# Designing a nanobody against a bacterial TNase-like protein

How does a binder grip a surface where exposed backbone and polar side chains are interspersed with small hydrophobic patches? Covering the patches is favorable, but each polar group buried along with them loses water and needs a new partner. That is the problem at this site, made of strands and loops, on a bacterial TNase-like domain-containing protein.

Target sequence: MQTGVVEAVLDGETFRLNTGETVRLAEVDVPEVGSPAYAQAFEKLKQLVEGKAILYDQRTIDGYGQIVADVWVNSLYINNEMHRFISLL

Starting nanobody (VHH): EVQLQESGGGLVQAGGSLRLSCAASGSISSYLNMGWYRQAPGKQREVVAVIFSGGNTAYVDSVKGRFTISRDNAKNTVYLQMNSLKPEDTAVYYCNVRLGPFRGGGEWGKGTLVTVSS

Predicted structure:
Amino acid sequence: MQTGVVEAVLDGETFRLNTGETVRLAEVDVPEVGSPAYAQAFEKLKQLVEGKAILYDQRTIDGYGQIVADVWVNSLYINNEMHRFISLL
Amino acid sequence: EVQLQESGGGLVQAGGSLRLSCAASGSISSYLNMGWYRQAPGKQREVVAVIFSGGNTAYVDSVKGRFTISRDNAKNTVYLQMNSLKPEDTAVYYCNVRLGPFRGGGEWGKGTLVTVSS
């Protein structure tokens, strides 16, 4: 388990820490760019994590050097929250 | 434009060490990360180690504790210290830099061959 502070959300599955890491939520598929659902997913992830301290557990690193991880804010499992939110769009 | 040149590959016996270098020429005023990737014969290229713009690092599990990525900003050079080498580390090792968040925002080196004999 590692900790970090989210500096900026980049899209509905990806954010950057104030220490420079890029983190991608494991098992979350963002909607198509340009769709209304894409913007909704982006705003939802900002609401959940932006500016907050997180716990994350690296599963792997992807081909773009992003940490693919399970992510929590306090006791809330962000991966599942985003998966659930996106499935209802 | 950024150009990357790897060096330091070679033949080494299992248990040995090698240090790879990746010299960047051109302007690198900012980047998301730099990293080492490898491709074994018949396999897809995989990430090995990443160093982020803030200096923190990440490794795939198979190399944790054995490999160390580091950066010398004054020389625009990234290193991979590879210790306790195993035959399964045999691959062409590539350096990469990510200049932006977009998929096309990166540059690759030409690669350097590492062969680990049993």
């Amino acid at each position: 388990m590692q900790t970090g502070v989210v500096e900026a959300v980049l899209d509905g599955e990806t954010f950057r820490l104030n220490t420079g890491e890029t983190v991608r939520l494991a098992e979350v598929d963002v909607p198509e760019v340009g769709s209304p659902a894409y913007a909704q997913a982006f705003e939802k992830l900002k609401q959940l994590v932006e500016g907050k301290a997180i716990l994350y557990d690296q599963r792997t690193i992807d081909g773009y050097g992003q940490i693919v991880a399970d992510v929590w804010v306090n006791s809330l499992y962000i991966n599942n929250e985003m998966h659930r939110f996106i499935s209802l769009l | 434009e950024v150009q990357l040149q790897e060096s330091g590959g070679g033949l080494v016996q299992a248990g040995g060490s090698l240090r790879l270098s990746c010299a960047a020429s051109g302007s690198i005023s900012s980047y998301l990360n730099m990293g080492w990737y490898r491709q074994a014969p018949g396999k897809q290229r995989e990430v090995v180690a990443v160093i982020f713009s803030g200096g923190n690092t990440a490794y795939v599990d198979s190399v944790k504790g054995r490999f160390t990525i580091s950066r010398d900003n004054a020389k625009n050079t990234v290193y991979l210290q590879m210790n306790s080498l195993k035959p399964e580390d045999t691959a062409v090792y590539y350096c990469n830099v990510r200049l932006g968040p977009f998929r096309g925002g990166g540059e690759w080196g030409k690669g350097t061959l590492v062969t680990v004999s049993s």

All structures here, and all verdicts on whether binding rises, falls or holds, are computed rather than measured. Numbering runs sequentially along each chain, without an antibody scheme, and residues belong to the binder unless marked as the target's.

At the start, CDR2 lies across target G20, E21, I61 and I67. N33 in CDR1 and framework Y37 hydrogen-bond to the backbone of target G63 to G65, while R103 in CDR3 rests against target Y64. Each variant is made from the current lead, initially this starting design, and compared with it.

1. What does F52W do in CDR2? The modelled interaction gets weaker. Tryptophan covers target G20, E21 and I67 just as phenylalanine does, and L32 gains contact with target T22, so the contacts do not explain the decline.

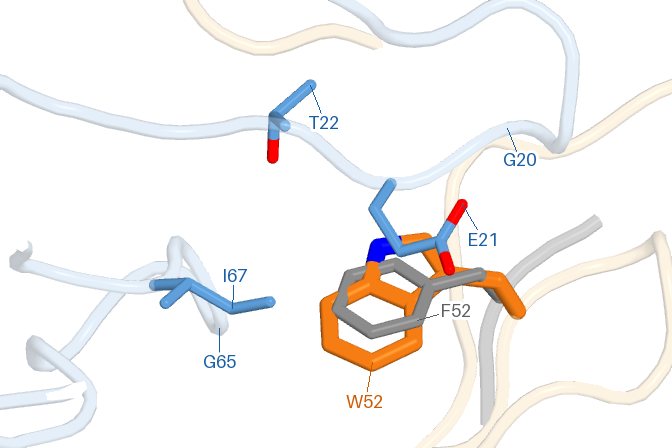
F52W beside target G20, E21 and I67, with the old side chain gray, the new one orange and target residues blue. Throughout, dashed lines are the polar contacts of just the one model drawn; some don't hold up in repeat predictions, and the text doesn't count them.

2. How do V50Y and Y59D in CDR2 fare with R103D in CDR3? The modelled interface deteriorates sharply. In the lead, V50 grazes target I61 and G65, the Y59 backbone bonds to target Q58, and R103 meets target Y64. The variant cannot be placed reliably, and no single substitution can be blamed.

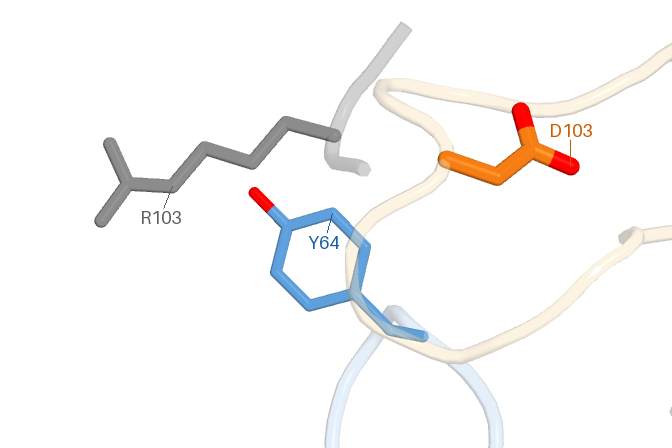
R103D near target Y64, overlaid on the earlier design's pose.

3. What follows from N33Q, F52Y and R98W, one in each CDR? The modelled interaction becomes much weaker. Q33 keeps its bond to target Y64 and adds one to target T22, Y52 bonds to the target G65 backbone, and W98 lies against target Y64 and Q66. However, Y37, A58 and R103 lose packing against target G63, I67 and Y64 respectively, so the local gains may cost the wider fit.

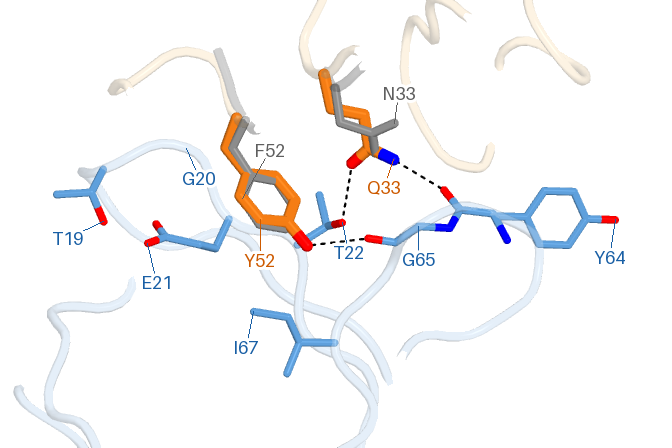
F52Y and N33Q with target T22, Y64 and G65.

4. What if CDR2 takes V50R, F52E and N56S? The modelled interface deteriorates greatly, leaving no dependable binding geometry. The F52 ring is gone, as is the N56 amide that bonds to target E21. Introducing charges into a closely covered area may be costly, though the effects cannot be separated.

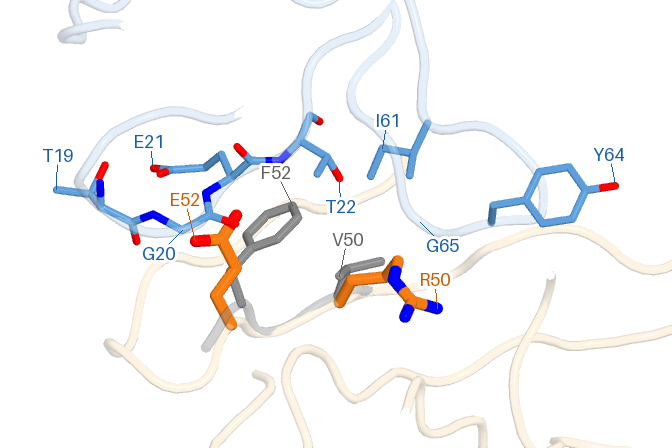
F52E and V50R near target E21, I61 and G65, overlaid on the earlier pose.

5. How does CDR2 respond to V50T, G54S and N56F? A much weaker modelled interaction results, with the nanobody's position uncertain. G54 originally sits at the edge of target T19 and G20, where a side chain might disturb the loop, and phenylalanine cannot reproduce the N56 hydrogen bond to target E21.

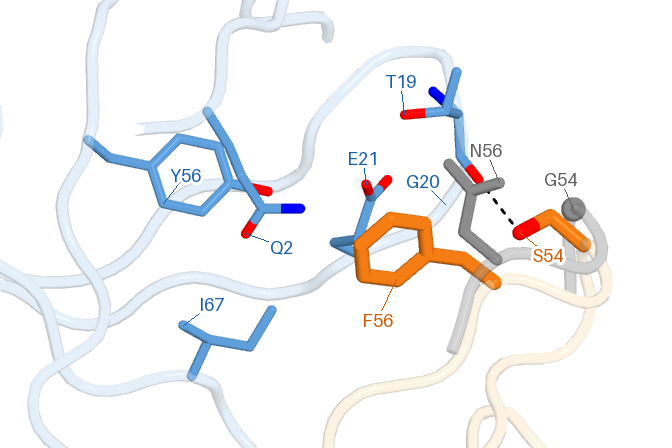
N56F and G54S with target T19, G20 and E21.

6. What is the effect of N33W in CDR1? The modelled interface deteriorates severely. Asparagine hydrogen-bonds to the target Y64 backbone, whereas tryptophan yields no trustworthy arrangement. The large ring probably cannot fit where the small amide does.

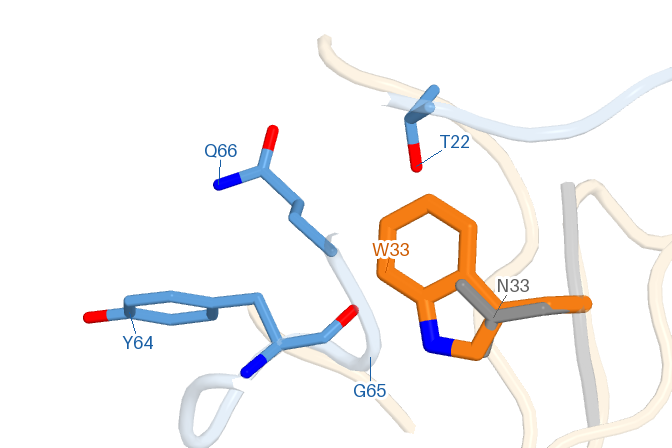
N33W near target Y64, G65 and Q66, overlaid on the earlier pose.

7. What does F52Y do alone? The modelled interface improves, and this variant becomes the current lead. The ring still covers target G20, E21 and I67, and its new hydroxyl bonds to the target G65 backbone, although R103 leaves target Y64. Satisfying a backbone group while keeping the ring's packing likely explains the gain, which the accompanying substitutions apparently mask in variant 3.

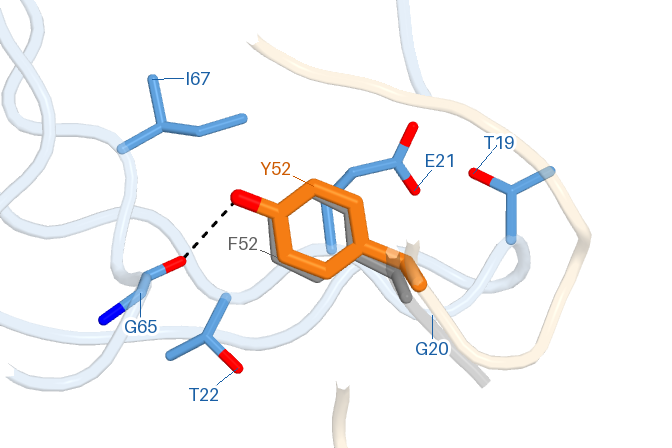
F52Y among target G20, E21, G65 and I67.

8. What happens when R103E reverses a CDR3 charge? The modelled interaction weakens. In the current lead, R103 forms salt bridges with target D11 and E13. Glutamate finds no lasting contact, plausibly because those acidic residues repel it.

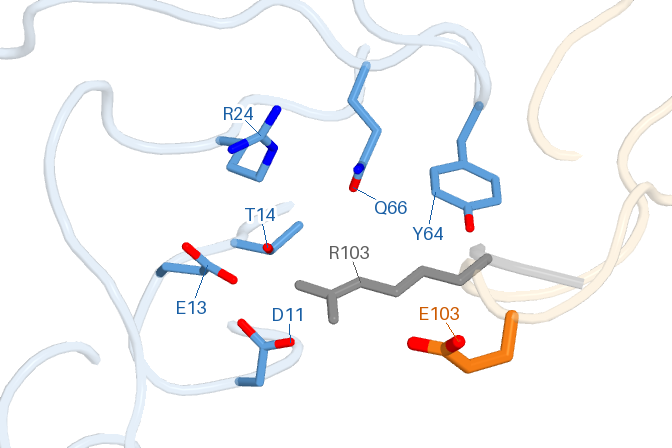
R103E with target D11, E13 and Y64.

9. What comes of G54N in CDR2 with R98Q and R103F in CDR3? The modelled interface deteriorates markedly, and no reliable complex emerges. In the lead, G54 shares a backbone hydrogen bond with target T19, R98 leans on target Y64, and R103 pairs with target D11 and E13. Disturbing any of these could contribute.

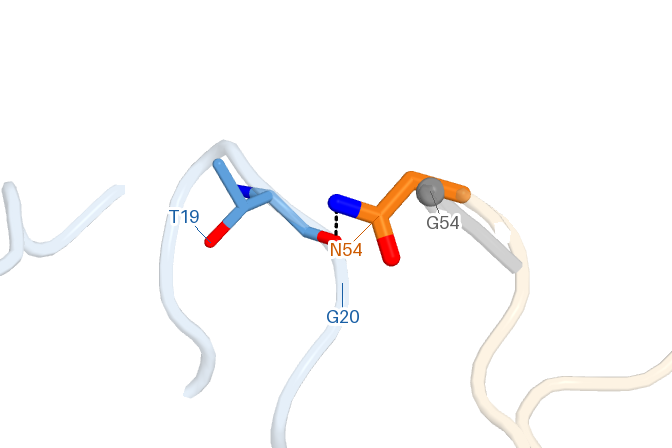
G54N beside target T19 and G20.

10. Does adding a hydroxyl through A58S matter in CDR2? The modelled interaction gets far weaker. Alanine nestles against target I61 and I67, but serine retains only the first. The Y59 backbone bond to target Q58 and the F102 contact with target L10 also vanish, suggesting that a polar group on this hydrophobic patch unsettles the whole fit.

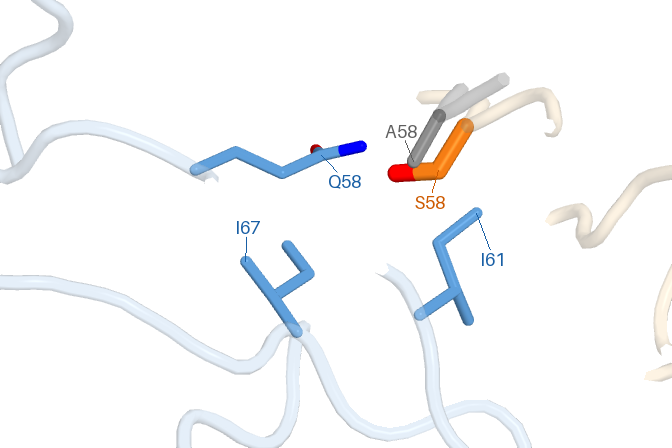
A58S with target Q58, I61 and I67.

11. How does L32Y in CDR1 combine with S53N and N56G in CDR2? The modelled interaction gets stronger, and all three pass into the current lead. Where leucine only brushes target G20, Y32 hydrogen-bonds to target T22, while position 53 stays peripheral. G56 trades asparagine's contacts with target E21 for a backbone bond to target T19, perhaps helped by glycine's flexibility. The P101 backbone gains a bond to target Q66, and Y37 loses one to target G65. The credit belongs to the set.

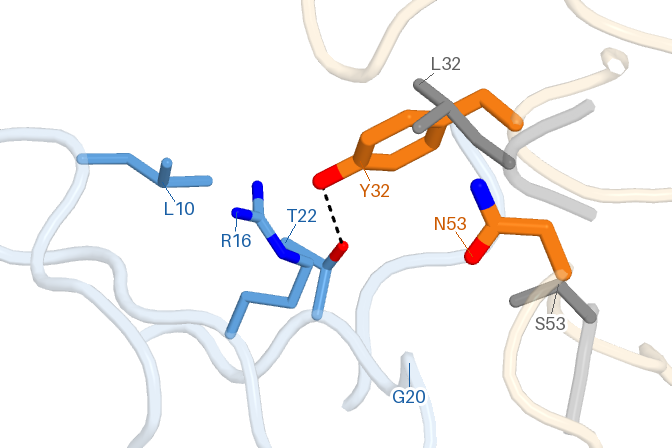
L32Y and S53N near target G20 and T22.

12. What does Y52N change? The modelled interface deteriorates steeply, with no settled placement. Asparagine can form hydrogen bonds, but it is probably too short to reach the target G65 backbone and cover target G20 and E21 as tyrosine does.

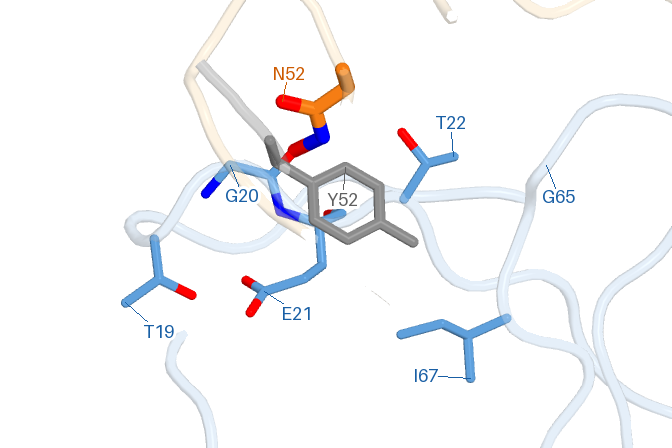
Y52N with target G20, E21 and G65.

13. What about Y52W, G55D and T57N, all in CDR2? The modelled interaction is weaker. Tryptophan covers target G20, E21 and I67 but lacks tyrosine's bond to target G65. D55 loses glycine's backbone bond to target T19, and position 57 remains marginal. Either lost bond could account for the result.

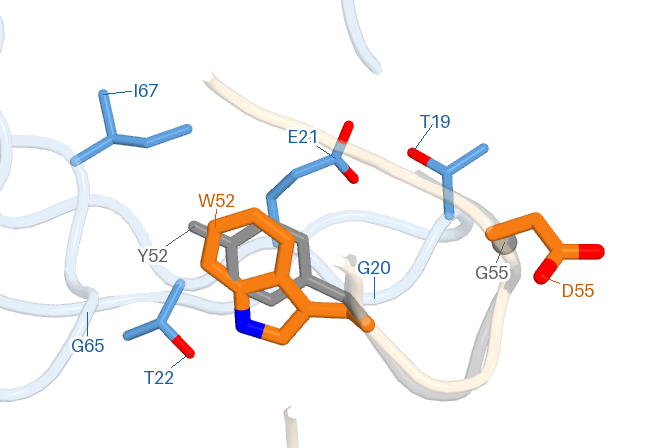
Y52W and G55D with target T19, G20, E21 and G65.

14. Where do Y32V, Y52L and Y59L take the design? The modelled interface deteriorates heavily, and the complex is poorly defined. These aliphatic replacements remove the hydroxyls that bond to target T22 and G65. Y59 bonds to target Q58 through its backbone, so the role of its ring is less clear.

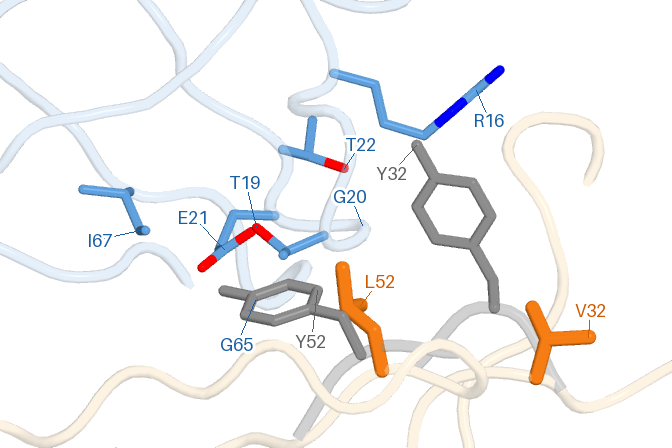
Y52L and Y32V near target G20, T22 and G65, overlaid on the earlier pose.

15. How does Y52N behave alongside N53D and R98K? The modelled interaction is far weaker, without a credible binding mode. The lead's R98 rests on target Y64 and N53 only skims target G20. Since Y52N alone has a similar effect, little can be concluded about its companions.

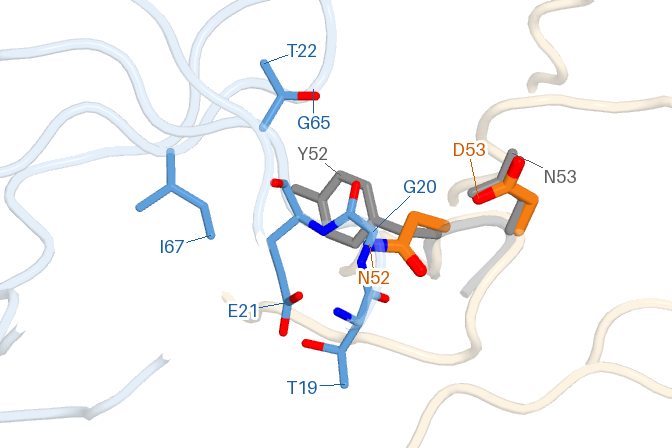
Y52N and N53D near target G20, E21 and G65, overlaid on the earlier pose.

16. What results from V50I and Y52K in CDR2 plus P101D in CDR3? The modelled interface deteriorates drastically, and the new contacts cannot be read reliably. In the lead, V50 and Y52 both meet target G65, while P101 touches target L10. Exchanging two rings for charged side chains plausibly spoils the packing.

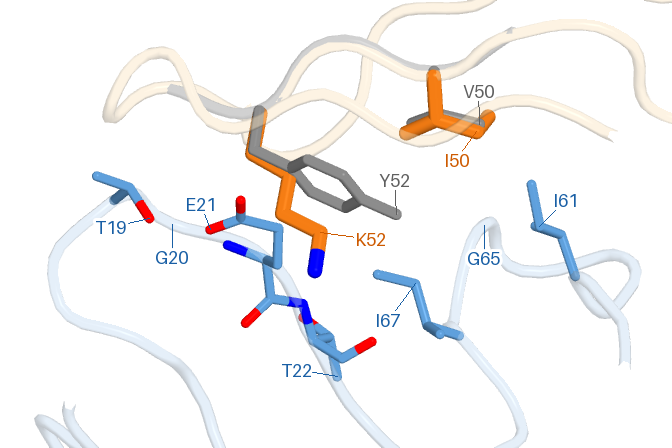
Y52K and V50I near target E21, I61 and G65, overlaid on the earlier pose.

17. What does Y52R do next to the acidic target E21? The modelled interaction gets much weaker, and no dependable arrangement appears. An opposite charge seems a poor substitute for tyrosine's ring over target G20 and E21 and its bond to target G65.

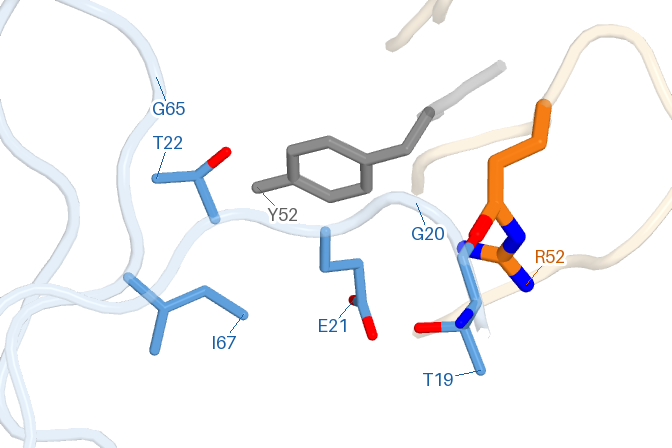
Y52R with target G20, E21 and G65.

18. How does V50R fare by itself? The modelled interface deteriorates greatly. Arginine lies against target G65 as valine does, Y32 gains a bond to the target G20 backbone, and P101 reaches target T22. These contacts do not explain the loss, though burying a long, charged side chain might.

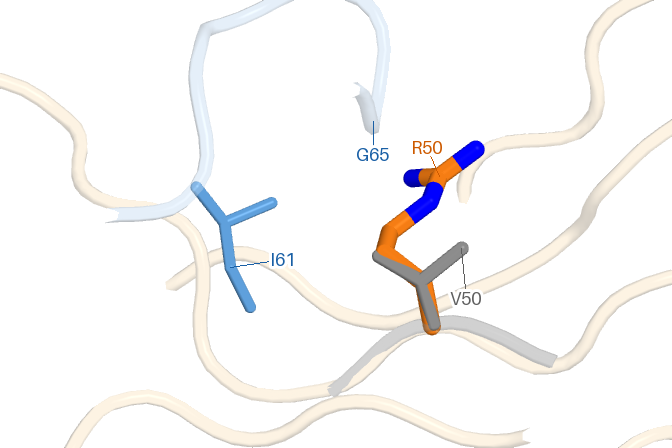
V50R beside target I61 and G65.

19. What do Y31F in CDR1 and F102L and G105P in CDR3 bring? The modelled interface improves, and the current lead takes all three. L102 keeps phenylalanine's contact with target L10, adds target T14, and takes over from P101 the backbone bond to target Q66. Leucine may fit this strand surface better. Positions 31 and 105 make no persistent target contact before or after, but could contribute through loop shape.

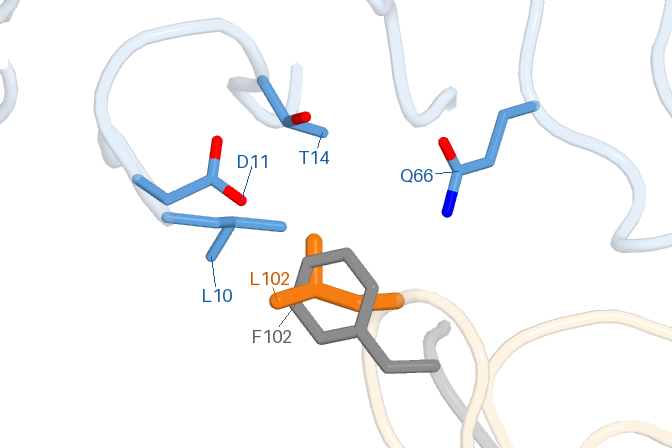
F102L with target L10, T14 and Q66.

The best design overall is variant 19, which carries Y31F, L32Y, F52Y, S53N, N56G, F102L and G105P. Its modelled interaction is far stronger than the starting design's, and its interface is predicted with confidence.

Final sequence: EVQLQESGGGLVQAGGSLRLSCAASGSISSFYNMGWYRQAPGKQREVVAVIYNGGGTAYVDSVKGRFTISRDNAKNTVYLQMNSLKPEDTAVYYCNVRLGPLRGPGEWGKGTLVTVSS

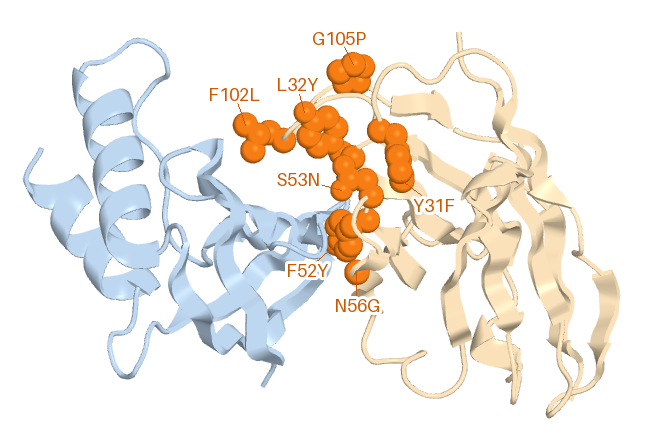
The whole final complex, with the target pale blue, the binder pale orange and side chains that differ from the start as orange spheres.

What does this target want from a binder? The predictions favor hydrogen bonds to its exposed backbone, supported by compact hydrophobic contacts. The clearest preference is tyrosine at 52, whose ring covers target G20 and E21 while its hydroxyl reaches target G65. The small amide of N33 and the hydroxyl of Y37 engage the backbone of target Y64 and G63. Small nonpolar side chains suit position 50, against target G65, and position 58, against target I61 and I67, with framework V47 also covering target I61.

Around that core, the favored design has glycines at 55 and 56 bonding to target T19, the Y59 backbone bonding to target Q58, leucine at 102 against target L10 and T14, and arginines at 98 and 103 beside target Y64. Most of these were varied only in combination, so their individual importance is less certain.

The predictions disfavor replacing Y52, especially with a nonaromatic residue, and they disfavor tryptophan at 33, arginine at 50, serine at 58 and an acidic residue at 103. Extra contacts alone do not ensure stronger predicted binding.